The surface this nanobody covers on tRNA pseudouridine synthase B from Bacteroidota spans a short strand, a neighbouring helix and a loop that offers both hydrophobic side chains and exposed backbone. All structures and outcomes here come from comparing computed models, not from measurements.

Target sequence: MQESVIEYFRAGRILAIDKPLKWTSFDVVNKCRWMLCKTLGIKKLKVGHAGTLDPLASGVVVLCIGKSTKDIEKIQLQKKVYRATIKFGETTPSFDLESEVDNTYPWEHISRKSIEDVLPRFIGSIKQIPPIFSACKIEGKRAYELARKGKEVELEPKQIEIYDISVLGFNPPYLSLEISCGKGTYIRSLARDLGTALDSGAHLTELARLSVGEYTLDNAIKIEEFSNYIENTIKNIQQ

Starting binder: EVQLVESGGGLVQAGGSLRLSCVASGIISRYNIMAWYRQPPGNERDWVATILGSITNYADSVKGRFTVSRDNAKNTLYLQMNSLEPEDTATYYCWDYFRNIWGQGTLVTVSS

In silico complex, binder last:
């Protein structure tokens, strides 16, 4: 492999990857690093991501390659846009579908108007308590150990920025939202808190990260197409 | 509509104890999240403790010395402060998470 091709990646690249459902952000990094190293014929390459995305979320993971791993913190500060579906009338411990329903609540009183009346409370500079629990279906013993460690529950409210929330649709008991927010925002916590604000309970059923700053789904590379990206990049460098 | 009023502050010698109260003018649900913050003179408000039902969480600087509790029948949140140090001098505020409302504060001064 030409040294110029290897140096192109080592000098630094920033790519939007379209993370599939049920992958971790770490799985994305590992897969892309392996494919790069194999194709380039090298043993080592720095690869990291600039913001975790939950396994049950899809969408943009920003991949930093080579010297661009120094930019991870700067990218983590950029505005994110999410599309979310929230189900009213029940909760799960994780406030998504990683765990089973633990409680049910009345929800038939919830209307488009009642949702729109409470949404402004969540816009702006607000304090948000992170999700209390996270269920992980890796291995039974490991999931059990994480649950036991979760007894030291993080309840310190964190300052976050939510720039806007738009209602995409309400098909009761399901609410679809587009959310524009800053670093450290948990959409699972928003679902929890919105359920509470409407005298009910709620959890996520769907979450997609549509963008991180300039990096959008439209510009994102699917995992199954990453090999072609590498090959086309090599061709362009070699002319 | 709901108002929070803190009380129990005052001057205390280092090593002493105080119990702060925060009385709500309305019903505090057992699922509500309540917190104590403090603002040292000339500084920003710092998180002290949070309570959600029976679950409590504390800033490292107060762990083992402070205890947050609540009496839902009296709509009252408490902060028991033991082994007070001069660094604990601040105005103490209670905060209702879901309503995003604050009390007016109660001053605690710890003399050396």
């Amino acid at each position: 492999m030409q040294e110029s091709v290897i140096e192109y990646f080592r000098a630094g690249r920033i790519l939007a990857i379209d993370k599939p459902l049920k992958w971790t952000s770490f799985d994305v990094v590992n897969k892309c690093r392996w494919m790069l190293c194999k194709t380039l014929g090298i043993k080592k390459l720095k690869v990291g991501h600039a913001g975790t995305l939950d396994p049950l979320a899809s969408g943009v993971v920003v991949l930093c390659i080579g010297k661009s791993t120094k930019d991870i913190e700067k990218i983590q500060l950029q505005k994110k846009v999410y599309r979310a579906t929230i189900k009213f009338g029940e909760t799960t411990p994780s406030f998504d579908l990683e765990s089973e329903v633990d409680n049910t609540y009345p929800w038939e009183h919830i209307s488009r108007k009642s949702i729109e009346d409470v949404l402004p409370r969540f816009i702006g500079s607000i304090k948000q308590i992170p999700p209390i629990f996270s269920a992980c279906k890796i291995e039974g013993k490991r999931a059990y150990e994480l649950a036991r460690k979760g007894k030291e529950v993080e309840l310190e409210p964190k300052q976050i920025e939510i720039y806007d929330i738009s209602v995409l649709g309400f098909n009761p008991p399901y609410l679809s939202l587009e959310i524009s927010c800053g670093k450290g925002t948990y959409i699972r916590s928003l679902a929890r808190d919105l359920g509470t604000a409407l005298d009910s309970g709620a959890h996520l059923t769907e979450l997609a990260r549509l963008s991180v700053g300039e990096y959008t789904l439209d510009n994102a590379i699917k995992i199954e197409e990453f090999s072609n990206y590498i090959e086309n990049t090599i061709k362009n460098i070699q002319q | 509509e709901v108002q929070l009023v803190e009380s129990g502050g005052g001057l205390v010698q280092a090593g002493g104890s105080l119990r702060l109260s925060c009385v709500a003018s309305g019903i505090i649900s057992r699922y509500n999240i309540m917190a104590w913050y403090r603002q040292p003179p000339g500084n920003e408000r710092d998180w002290v403790a949070t309570i959600l039902g029976s679950i409590t969480n504390y800033a490292d600087s107060v762990k083992g010395r402070f205890t947050v509790s609540r009496d839902n029948a009296k709509n009252t949140l408490y902060l028991q402060m033991n082994s007070l140090e001069p660094e604990d001098t601040a105005t103490y505020y209670c905060w209702d998470y879901f309503r995003n409302i604050w009390g007016q504060g109660t001053l605690v001064t710890v003399s050396s």

Numbering runs sequentially along each chain, not by an antibody scheme. At the start, binder CDR2 lies along target V153 and L155, while CDR3 reaches from target K127 to T196. This design is the first running best.

Is the I55->F/F98->I mutant a poorer binder than the running best? Binder I55, in CDR2, rests on target V153 and L155, and binder F98, in CDR3, on target D193 and T196.

Result: No, it is predicted to be a far better binder, and both changes carry forward. In a shifted pose, F55 meets target I132, F133, A147 and V153, while I98 adds target A197 to the helix contacts. Binder L52 now touches target L155, and binder N57 loses its hydrogen bond there. Broader hydrophobic packing probably helps, though neither change can be credited alone.

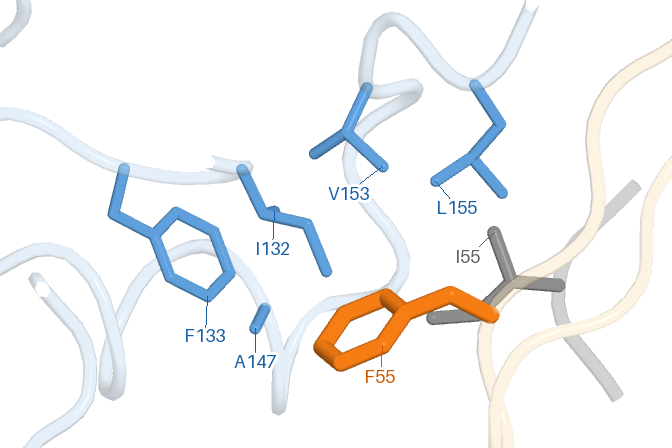
I55->F, with the old side chain gray, the new one orange, and target I132, F133, A147, V153 and L155 blue. In every panel, a dashed line is a polar contact in that particular model; some don't hold up in repeat predictions, and the text doesn't count them.

Does Y31->R/I33->V/I98->L outperform the running best at binding? In CDR1, binder Y31 touches target Y105, and binder I33 grazes target I129, R192 and D193. Binder I98 lies on the helix.

Result: No, it is predicted to underperform. The binder docks differently, with R31 forming a salt bridge to target E100, V33 against target T24 and P55, and L98 against target F133. These contacts do not reveal which change is responsible.

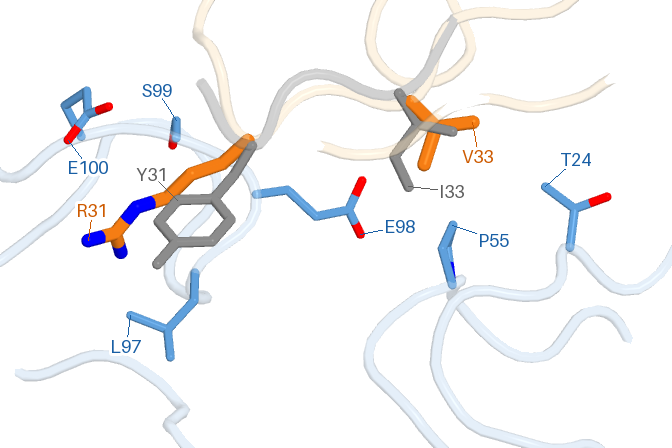
Y31->R/I33->V, old binder overlaid on the new pose, with target T24, P55, E98 and E100.

How does T50->P/Y97->W affect recognition of the target? Binder T50, in CDR2, hydrogen-bonds to the backbone of target L155. Binder Y97, in CDR3, nestles against target Q128, I129 and D193, hydrogen-bonding to R192, D193 and the I129 backbone.

Result: Predicted recognition suffers greatly, and no reliable pose emerges. Both changes remove a hydroxyl, and proline also constrains the backbone, so either could be responsible.

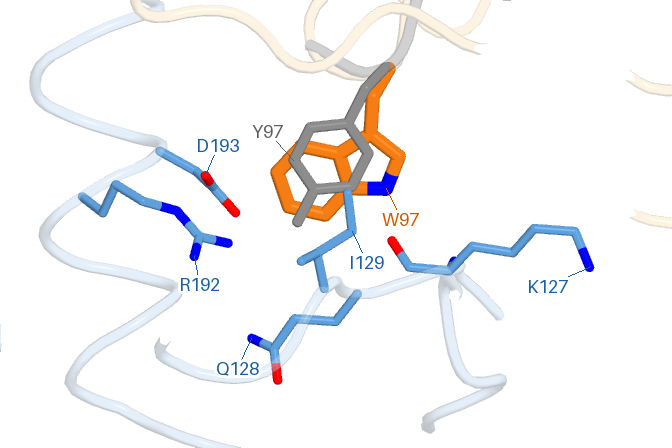
Y97->W, placed in the earlier pose, with target Q128, I129, R192 and D193.

How does binding shift, if at all, with I98->D? Binder I98 lies against target D193, T196 and A197.

Result: Predicted binding shifts downward. The binder adopts another pose, where D98 hydrogen-bonds to target Y8 and pairs with target R13. At the original site, a carboxylate would probably give up nonpolar packing and be repelled by target D193.

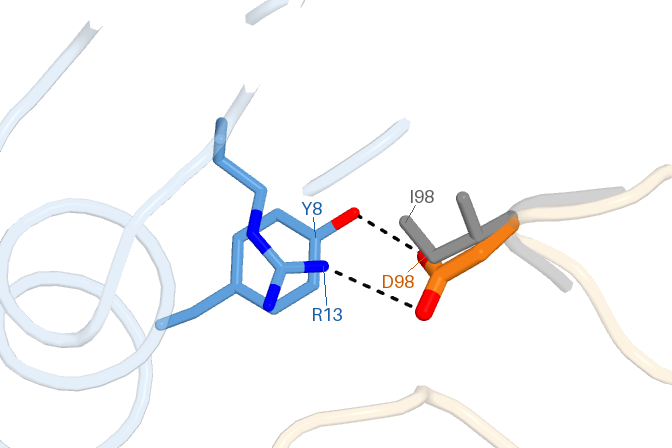
I98->D, old binder overlaid on the new pose, with target Y8 and R13.

What does Y97->K/R99->D do to the bound state? Binder Y97 links target I129 to R192 and D193, whereas its CDR3 neighbour R99 has no consistent partner.

Result: The modelled bound state is greatly destabilised, with no dependable placement of the binder. Flexible lysine probably cannot replace the ring and hydroxyl, although the charge reversal at binder position 99 may also matter.

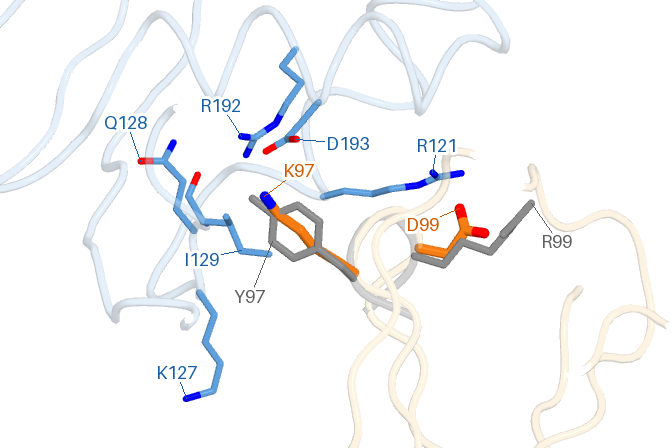
Y97->K/R99->D, placed in the earlier pose, with target R121, K127, I129, R192 and D193.

Will Y97->E let the binder engage the target more strongly? The tyrosine it replaces hydrogen-bonds to both basic R192 and acidic D193 on the target.

Result: No, far less strongly in the prediction, and the pose is uncertain. Glutamate might attract the arginine, but it has no ring, cannot donate a hydrogen bond when charged, and probably repels the aspartate.

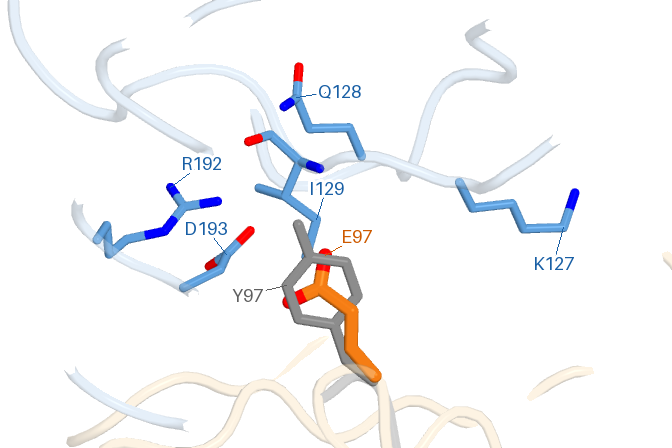
Y97->E, placed in the earlier pose, with target I129, R192 and D193.

Is the F55->V mutant a poorer binder than the running best? Binder F55 covers target I132, F133, A147 and V153.

Result: Yes, it is predicted to be far poorer. V55 touches only target L155, which binder L52 no longer reaches. Binder N57 regains its bond to that residue's backbone, and binder Y37 meets target K127, without making up the loss. Like the starting isoleucine, valine seems too small to span the patch that phenylalanine covers.

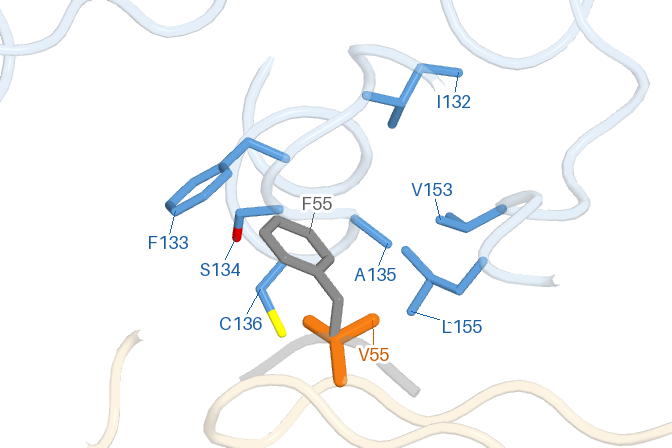
F55->V with target I132, F133, V153 and L155.

Does Y97->W alone outperform the running best? Binder Y97 sits between the target's Q128–I129 stretch and its helix, hydrogen-bonding to both sides.

Result: No, it is predicted to underperform by a wide margin, with no trustworthy pose. Tryptophan is therefore costly even without the proline at binder position 50. An aromatic ring is apparently not enough, as this one is bulkier and lacks the hydroxyl.

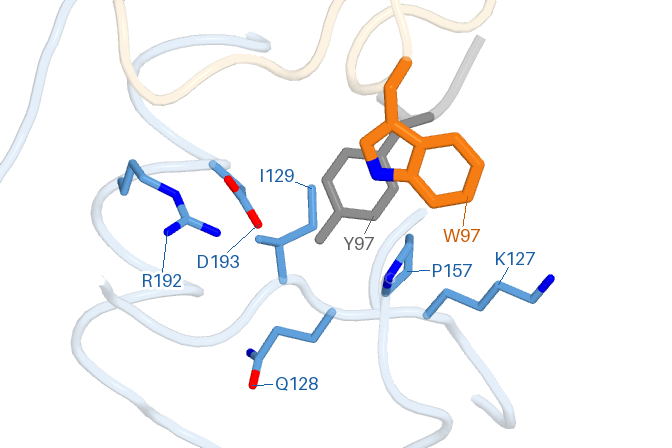
Y97->W with target Q128, I129, P157, R192 and D193.

What is the effect of I33->F/N57->L/Y97->K on recognition? Binder I33 brushes target I129, R192 and D193, the hydrogen-bond partners of binder Y97. Binder N57, in CDR2, bonds to the backbone of target V153 and touches L155.

Result: Predicted recognition suffers. In a different pose, F33 and L57 gather around target L168, while K97 forms a salt bridge with target D164 and a hydrogen bond with S166. Removing polar anchors from two binder loops probably disfavours the original site.

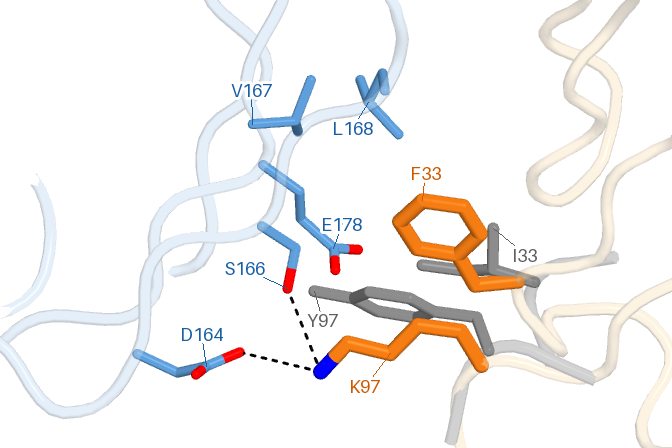
I33->F/Y97->K, old binder overlaid on the new pose, with target D164, S166, V167 and L168.

Which way, if any, does binding shift with Y97->I? Binder Y97 supplies both packing and hydrogen bonds around target I129 and D193.

Result: Predicted binding shifts sharply downward. I97 keeps only a contact with target I129. At target L155, binder N57 gains a backbone bond and binder L52 loses contact. The loss of tyrosine's hydrogen bonds suggests that hydrophobic bulk alone cannot satisfy this partly polar site.

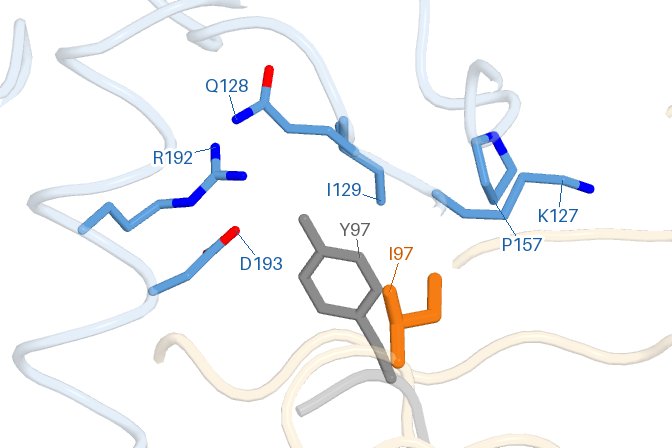
Y97->I with target Q128, I129, R192 and D193.

How would you characterise the impact of I33->R on the bound state? Binder I33 makes only glancing contact with target I129, R192 and D193.

Result: The computed bound state is strongly destabilised, and no convincing pose is found. A long, positive side chain may crowd binder Y97 or repel target R192. Light contact need not mean spare room.

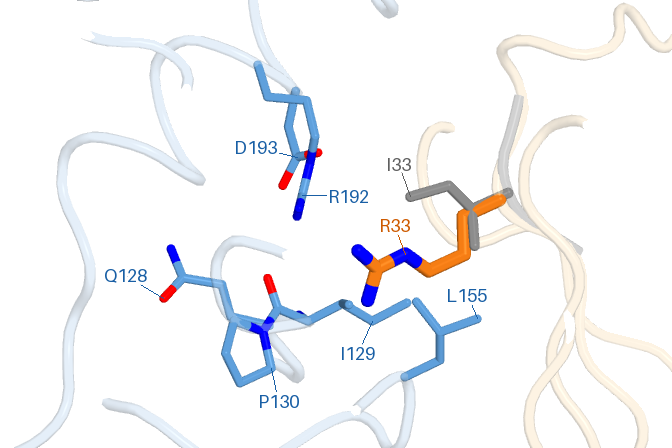
I33->R, placed in the earlier pose, with target I129, L155, R192 and D193.

Will N32->D let the binder engage the target more strongly? Binder N32, in CDR1, has no lasting contact with the target.

Result: Yes, it is predicted to engage more strongly, and this mutant becomes the running best. D32 only skims target T196, so the contacts do not explain the gain.

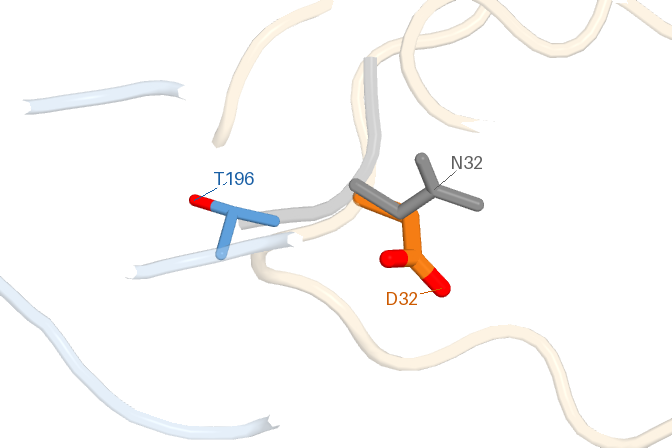
N32->D with target T196.

Is the G53->S mutant a poorer binder than the running best? Binder G53 sits in CDR2 without a regular target partner.

Result: Yes, it is predicted to be poorer. S53 finds no partner either, so the contacts offer no reason. Glycine may allow a loop shape that serine disfavours.

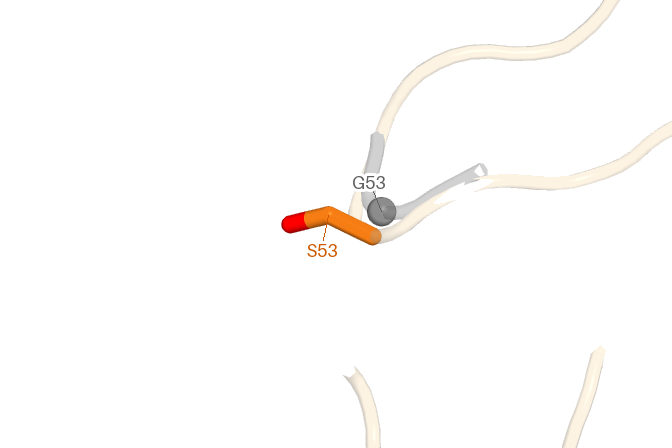
G53->S, with no target residue near enough to draw.

Does Y31->L/S54->D/N57->S outperform the running best? Binder Y31 touches target Y105, while binder S54, in CDR2, has no stable contact. Binder N57 now hydrogen-bonds to target E152 and the backbone of V153 and L155, and leans on E154 and L155.

Result: Yes, it is predicted to outperform, and all three changes carry forward. Neither L31 nor D54 holds a target contact. The smaller S57 keeps the backbone bonds but lets go of target E152 and E154, and binder S29 gains a hydrogen bond to target D199. The loops may sit more comfortably, but no single change is isolated.

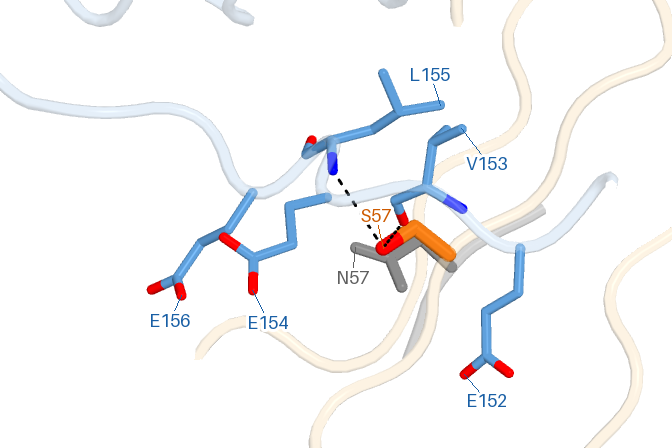
N57->S with target E152, V153, E154 and L155.

How does L52->I/S57->V affect recognition? Binder L52, in CDR2, contacts target L155 and R192, and binder S57 bonds to the backbone of target V153 and L155.

Result: Predicted recognition suffers. I52 adds a contact with target I132, while V57 still touches target L155 but makes no hydrogen bonds. Losing the serine hydroxyl probably costs more than the extra packing returns, though the changes are not tested separately.

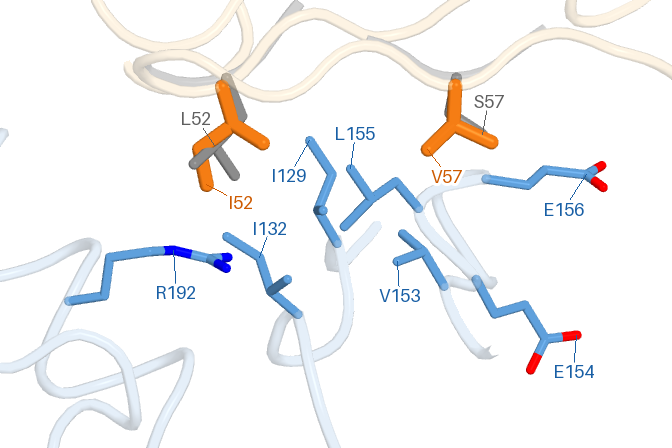
L52->I/S57->V with target I132, V153, L155 and R192.

Does binding shift with R30->L/Y97->N? Binder R30, in CDR1, rests on target Y105 and hydrogen-bonds to T196 and the S200 backbone. Binder Y97 still bridges target I129, R192 and D193.

Result: Predicted binding shifts far downward. L30 touches only target T196, and N97 only target I129. Binder S29 loses its bond to target D199, although binder F55 picks up target A147. Asparagine is probably too short to reach tyrosine's partners, and the lost arginine bonds may add to the cost.

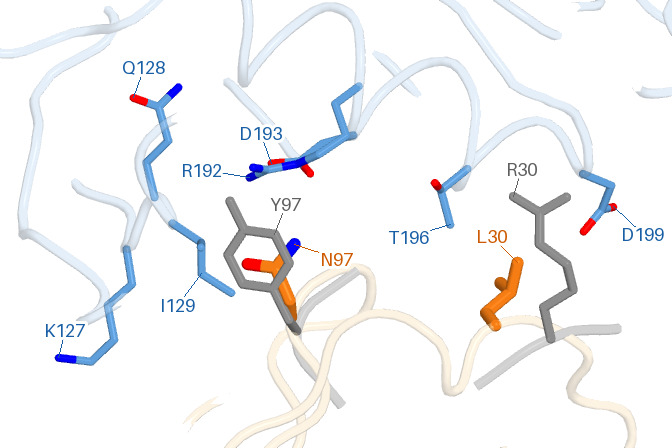
R30->L/Y97->N with target I129, R192, D193, T196 and D199.

The best design overall carries Y31->L/N32->D/S54->D/I55->F/N57->S/F98->I. It is predicted to bind far better than the start, and its interface is modelled with confidence.

Final binder: EVQLVESGGGLVQAGGSLRLSCVASGIISRLDIMAWYRQPPGNERDWVATILGDFTSYADSVKGRFTVSRDNAKNTLYLQMNSLEPEDTATYYCWDYIRNIWGQGTLVTVSS

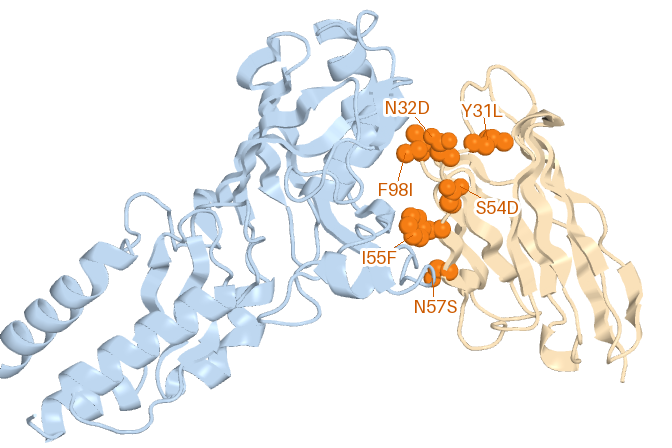
The whole final complex, target pale blue and binder pale orange, with side chains that differ from the start as orange spheres.

Against this target, the predictions favour tyrosine at binder position 97, joining the target's I129 backbone to R192 and D193; every mutant that replaces it fares worse. They also favour phenylalanine at binder 55 for the patch around target I132 and V153, and hydrogen-bonding side chains, binder T50 and S57, along the target loop's backbone.

In support, nonpolar binder I98 lies on the helix, and binder L52 meets target L155 and R192. Binder W47 and W95 flank target P157, while binder S29, R30 and K63 make polar contacts with target D199, T196 and E152, respectively. Aspartate at binder 32 and glycine at 53 are preferred for reasons the contacts leave open. The predictions argue against a small side chain at binder 55, arginine at 33, aspartate at 98 and, less certainly, nonpolar residues at 57.